The target is the probable transcription termination protein NusA from Archaea.

Target sequence: MARVRLSMEDMALIASFDRITGASAVDVVRDDDGERIIFVVRAKQLGKAIGRGGANVKAAADAFGRTIDVVEMAETAEEFVKSALAPARVEDVKIIVHRDGNRVASVTVKTEDRGIAIGRDGRNVARARMLARRHFDLSNVVIA

Starting minibinder: MIEEIVEELSALLRDEFGLPFEVEFDPKRKQFTLTFLDFDPKISSEQILKMYRIMQEYAKLLQ

Folding the sequences together gives this model.
Amino acid sequence: MARVRLSMEDMALIASFDRITGASAVDVVRDDDGERIIFVVRAKQLGKAIGRGGANVKAAADAFGRTIDVVEMAETAEEFVKSALAPARVEDVKIIVHRDGNRVASVTVKTEDRGIAIGRDGRNVARARMLARRHFDLSNVVIA
Amino acid sequence: MIEEIVEELSALLRDEFGLPFEVEFDPKRKQFTLTFLDFDPKISSEQILKMYRIMQEYAKLLQ
């Protein structure tokens, strides 16, 4: 049961992001330290959100005064986890249901992209875990 | 009463958008929050903007 909470401030950010980039964001989250804003955009909107040479996402970053991450929404947990770990090249995602009812994504990435998938200080995989919990009720995302 | 305004806003948003959500009001911030109970990945930013504008009008009633 995916529960997404949006304040009026969140909705204002989504509206501004749409105006700046032309992409349709459906969710927004701030990370723990407030340095990064993460927009979840509709499927097939990632290219528009980023723009040619990153121009659109850079304009959003300038407007908000924050680092901007963009993640593409998907209809399945497997595809969403793959999107959330971009730009790491994901080879496989398995959803494992444990006996306690927890659902965990086990992710195989290209060997050379393991560092990208984890990110500095684990920030990329932490982002993926938070978004997967938020949108697909996954308890964890593990890079195999 | 805040509760009556929250219920009226909730009913309006459910009628207009047909999505299951809960509405809360934060009296300190004078703002509403929506929690989508079954988030639809096909929702658009245009729909979110419409929700936001309606919520802004209702928030004015509680200023």

All structures and changes in binding described here come from computation, not measurement.

The first variant is Q31->Y + F36->Y, both in the binder's second strand. Q31 hydrogen-bonds to target E9, while F36 pairs its backbone with target V4 and rests against L6. Computed binding goes down. Y36 keeps the pairing, but Y31 loses the hydrogen bond, and binder I43 and I48 leave target V26. Either loss could explain the drop.

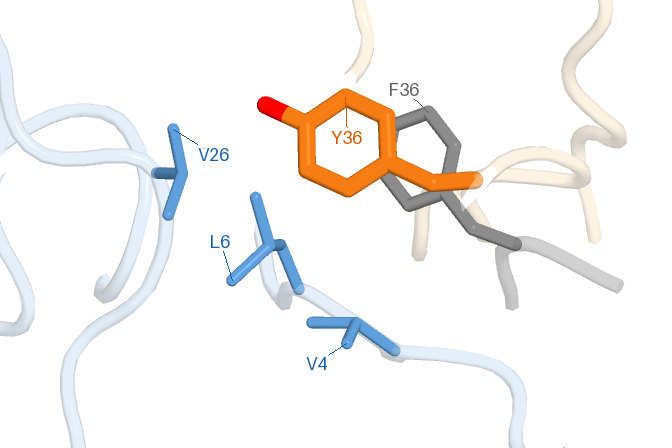
F36->Y near target V4, L6 and V26, with the old side chain gray, the new one orange and target residues blue. In every panel, a dashed line is a polar contact in that particular model; the text counts only contacts that most of the models share.

L34->M + I48->Q changes a strand residue lying against target M11 and a helix residue touching target M11, I14 and V26. The predicted effect is strongly negative, and no reliable bound structure emerges. Placing polar glutamine among nonpolar side chains is a plausible cause, though M34 may contribute.

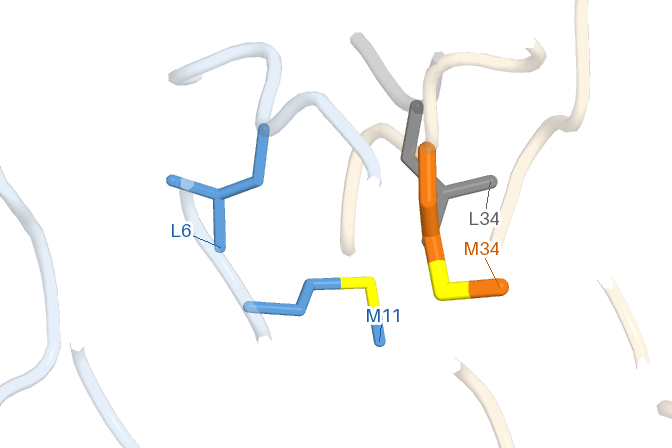
L34->M beside target L6 and M11.

In K42->N + Y52->L, the loop lysine has a backbone hydrogen bond with target R42, and the helix tyrosine covers target M8, M11 and A12. This variant comes out ahead in the prediction and becomes the parent, the design on which further mutations are made. L52 covers the same nonpolar patch, N42 only grazes R42, and binder Q31 bonds to the backbone of target E9. These small shifts do not reveal which mutation helps.

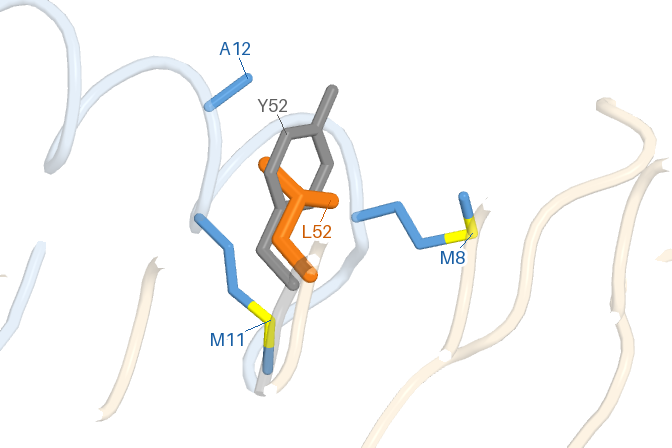
Y52->L against target M8, M11 and A12.

Q31->R + L34->M + F36->Y alters strand side chains that touch target M8 and E9, M11, and L6, respectively. The combination is predicted to diminish binding. Backbone pairing survives, but R31 loses the bond to E9 and forms no salt bridge in its place. Glutamine may simply fit there better.

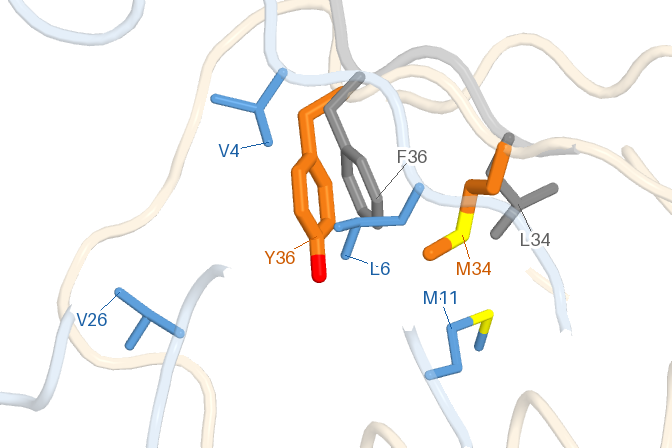
F36->Y and L34->M with target V4, L6, M11 and V26.

Next comes F32->V + D38->W. Strand residue F32 meets target M8 through both packing and backbone pairing, while loop residue D38 only brushes target M1 and A2. Computed binding falls sharply, and the binder cannot be placed with confidence. Valine may leave a cavity, or tryptophan may crowd the loop.

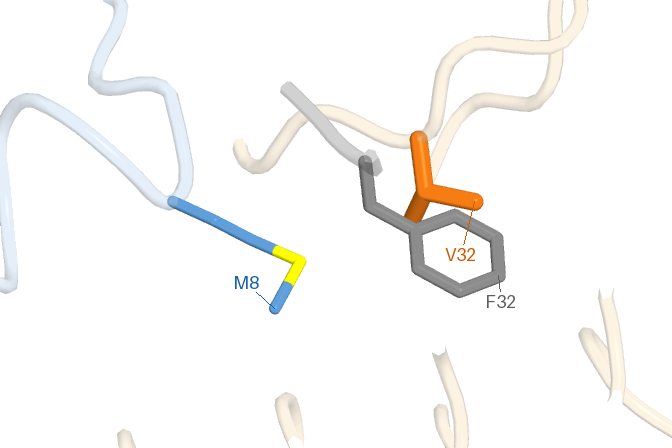
F32->V next to target M8.

T33->I + S44->K replaces a strand threonine lying against target R5 and S7 and a loop serine at the fringe of target S24 and R42. The pair is predicted to boost binding and is carried forward. I33 keeps the same neighbors, and K44 leans on R42 despite their like charges. Binder F39 gains backbone pairing with target A2, and binder N42 a backbone hydrogen bond with R42. Together these contacts may outweigh the repulsion.

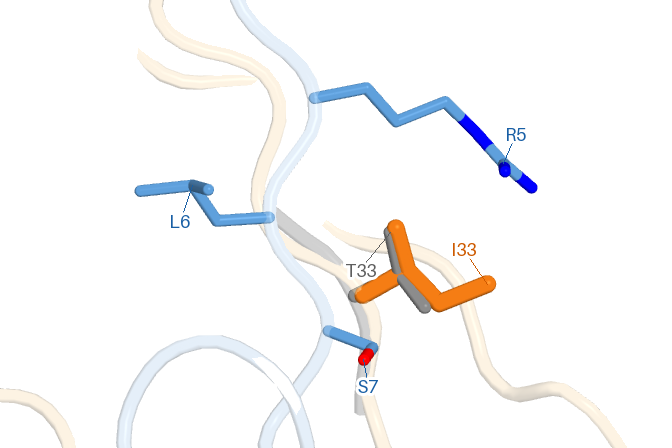
T33->I alongside target R5, L6 and S7.

In F21->V + L49->I + R53->E, only helix residue L49 reaches the target, lightly, at A15. F21 in the first strand and R53 in the helix make no lasting contact. Computed binding goes up, so all three mutations join the parent. I49 settles against target A15 and D18, while binder E22 loses its salt bridge to target R3. Closer helix packing is a likely benefit, although V21 and E53 could act indirectly.

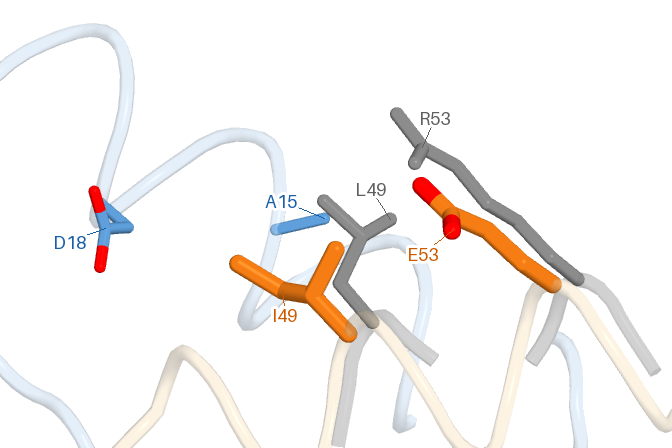
L49->I and R53->E with target A15 and D18.

F39->W + M55->Y enlarges two side chains. Loop residue F39 nestles among target A2, V4, V26, M73 and H135, and helix residue M55 touches target M8 and M11. The change is predicted to be severely damaging. No trustworthy complex results, perhaps because one or both sites lack room for the extra bulk.

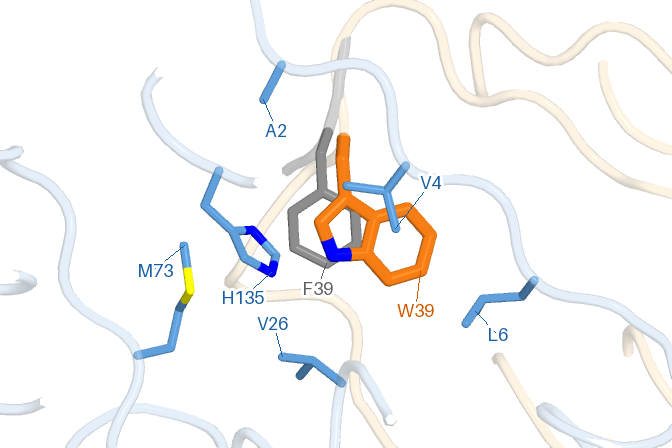
F39->W, overlaid on the parent's pose, among target A2, V4, V26, M73 and H135.

P41->I + N42->Q + L52->D spans loop and helix. P41 touches target M73 and E75, N42 hydrogen-bonds with target R42 and E75, and L52 covers target M8, M11 and A12. The variant comes out far behind in the prediction. The loop residues lose M73 and E75, and D52 scarcely reaches M8. A short, charged side chain probably suits this nonpolar patch poorly, and removing proline may also loosen the loop.

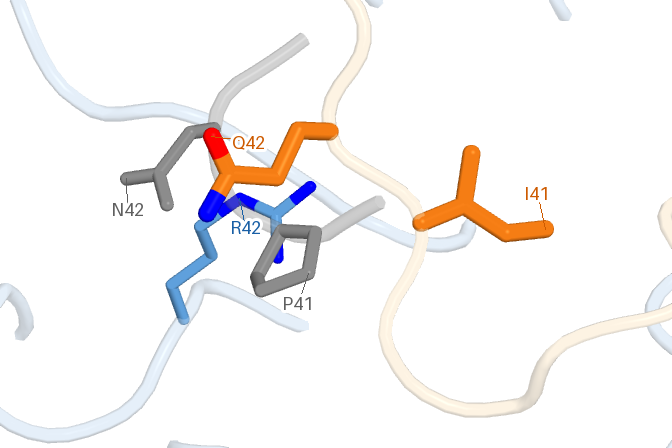
P41->I and N42->Q near target R42, with the parent overlaid on the new pose.

F32->R + Q56->R changes a strand residue and a helix residue that both touch target M8. The predicted effect is negative. R32 retains its contacts, but R56 only skims M8 and A12, and binder F39 separates from target A2. Added charge around a nonpolar methionine is likely unfavorable.

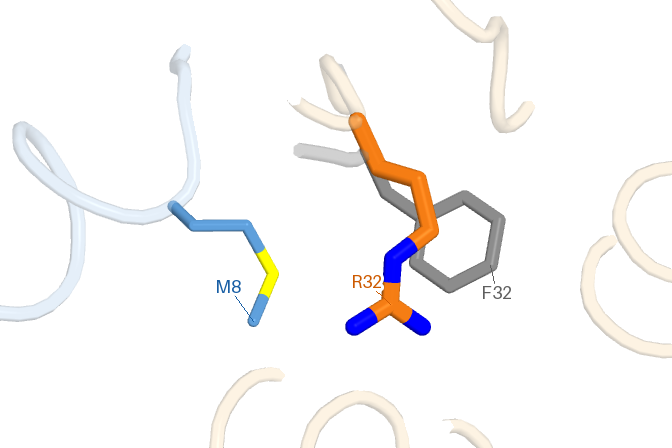
F32->R beside target M8.

Q31->L + F32->S replaces the glutamine that bonds to the backbone of target M8 and E9, along with the ring resting on M8. Computed binding drops. S32 still pairs with and touches M8, whereas L31 has no stable target contact. Leucine's side chain cannot hydrogen-bond, which may explain the loss, as may the smaller surface of serine.

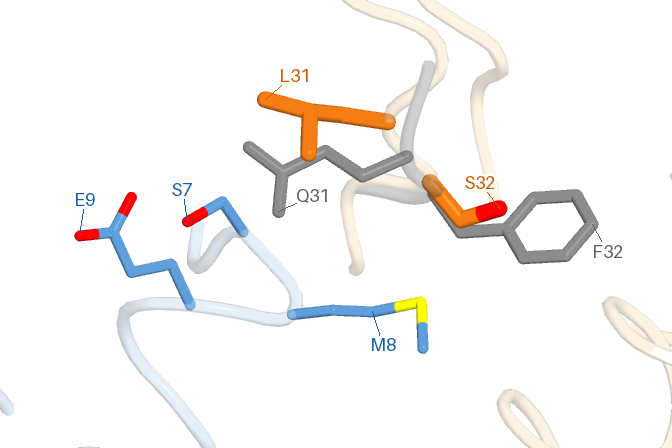
Q31->L and F32->S with target S7, M8 and E9.

In I43->M + L52->K, the loop isoleucine sits on target V26 and the leucine on target M8, M11 and A12. These mutations are predicted to diminish binding. M43 preserves its contacts, but K52 loses M8, and binder F32 no longer pairs with that residue's backbone. Charge at position 52 again looks unhelpful, though it is not tested alone.

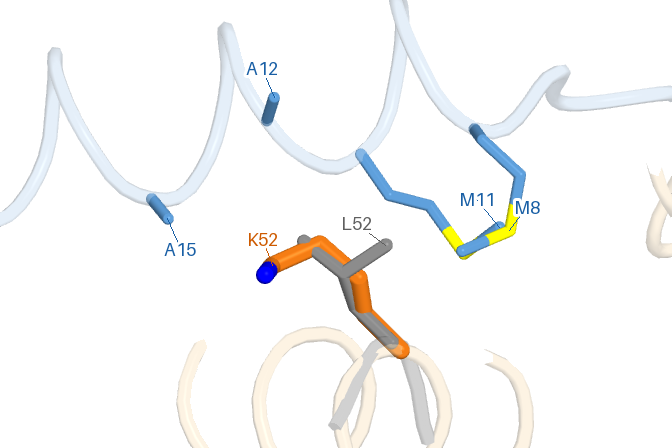
L52->K facing target M8, M11, A12 and A15.

I43->L + L52->I swaps the same two residues, on target V26 and the M8 patch, for their isomers. Computed binding goes down steeply. I52 keeps the same partners, but L43 makes only glancing contact with V26 and loses the backbone hydrogen bond to target R42. This suggests that side-chain shape matters at position 43, without excluding a cost from β-branching at 52.

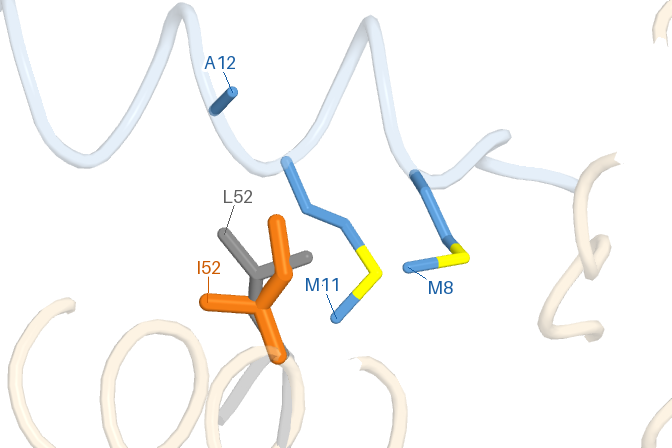
L52->I against target M8, M11 and A12.

F36->L + P41->V alters the strand residue on target V4 and the proline on target M73 and E75. The variant comes out behind in the prediction. L36 holds on to V4, while V41 keeps M73 but loses E75. Either ring may provide a fit that its replacement lacks.

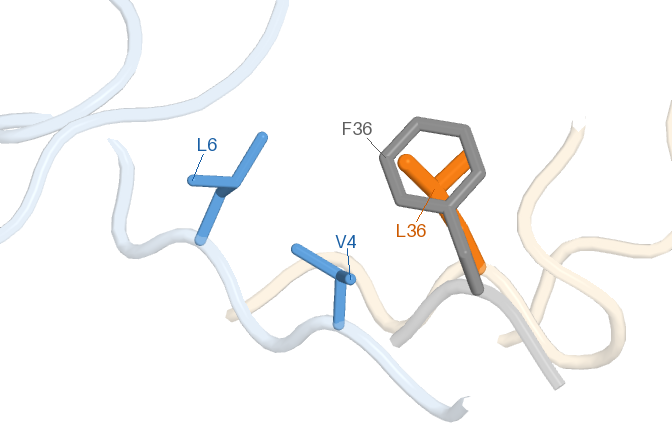
F36->L near target V4 and L6.

F32->L + F36->L + P41->V repeats that pair and also replaces the ring on target M8. It too is predicted to be damaging. Both leucines maintain their backbone pairing and packing, but V41 drifts off the target and binder F39 stops packing against target A2, consistent with a less settled loop.

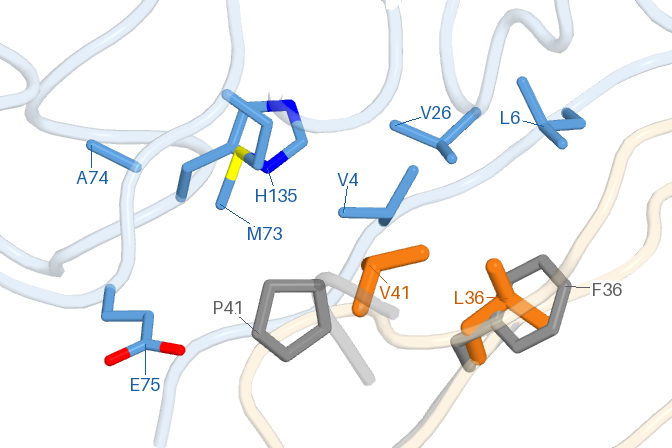
F36->L and P41->V with target residues including V4, L6, M73 and E75.

F36->L + D38->N combines the mutation at the target V4 contact with one at the edge of target M1 and A2. The predicted effect is negative. N38 gains packing with M1 and backbone pairing with A2, yet L36 retains only its backbone bond to V4. Every variant containing L36 falls behind, which suggests that phenylalanine fills this site better.

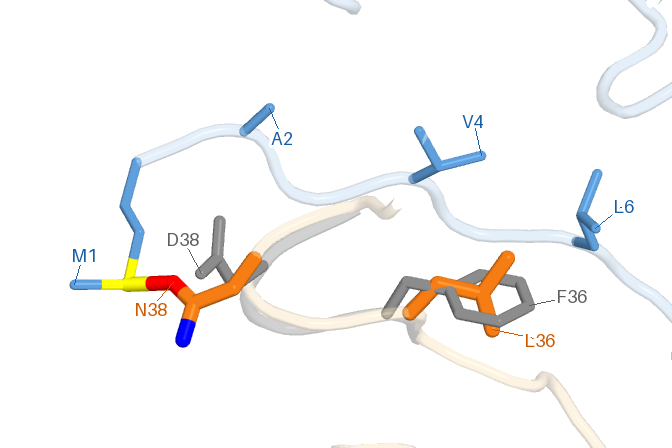
F36->L and D38->N beside target M1, A2, V4 and L6.

F39->Y + M55->K changes the ring surrounded by target V4, V26, M73 and H135 and the methionine on target M8 and M11. It is predicted to diminish binding greatly, leaving no dependable structure to inspect. Burying either a hydroxyl or a charge in largely nonpolar surroundings could be costly.

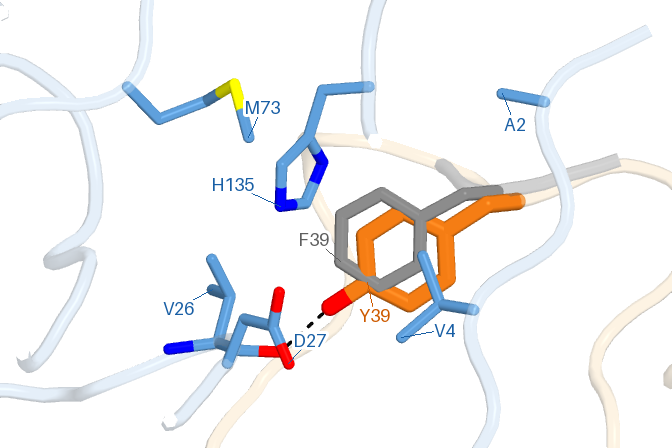
F39->Y among target A2, V4, V26, D27, M73 and H135.

I33->T + L52->Y restores two starting residues, where isoleucine touches target R5 and S7 and leucine covers target M8, M11 and A12. The reversal is predicted to be tolerated, with binding about unchanged, and the parent stays. T33 keeps only R5, while Y52 covers the whole patch. The earlier gains may therefore owe more to binder N42 and K44, unless the two reversions offset each other.

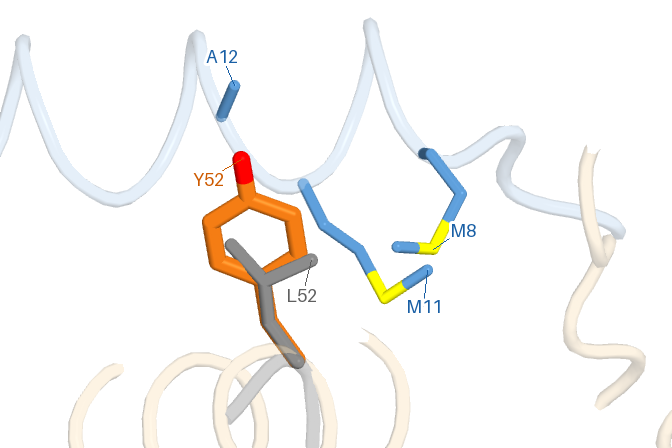
L52->Y against target M8, M11 and A12.

The best design carries F21->V + T33->I + K42->N + S44->K + L49->I + Y52->L + R53->E. It comes out far ahead of the start in the prediction, with a confidently modelled interface.

Final sequence: MIEEIVEELSALLRDEFGLPVEVEFDPKRKQFILTFLDFDPNIKSEQIIKMLEIMQEYAKLLQ

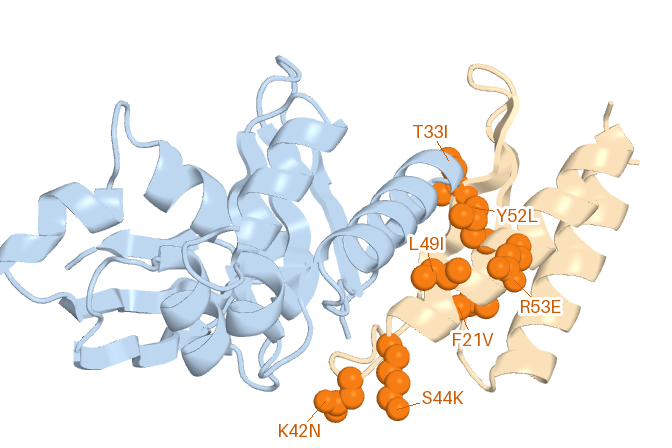
The final complex, with the target pale blue, the binder pale orange and side chains that differ from the start as orange spheres.

Against this target, the predictions favor a binder whose backbone at positions 32, 34, 36 and 39 pairs with target M8, L6, V4 and A2. Along that stretch they prefer a hydrogen-bonding glutamine at 31 and phenylalanine at 32, 36 and 39. In the binder's loop they favor proline at 41 and isoleucine at 43, with N42 and K44 engaging target R42. The binder's helix does best with nonpolar side chains: I48 on target M11, I14 and V26, I49 on A15 and D18, and leucine or tyrosine at 52 with methionine at 55 over M8 and M11. Binder E24 and S45 add polar contacts but are never varied.

The predictions disfavor charge around target M8 and M11, a polar residue at binder position 48, and larger or more polar rings at 39. Even isomer swaps can be costly. Because every variant combines mutations, each preference for a single position remains an inference.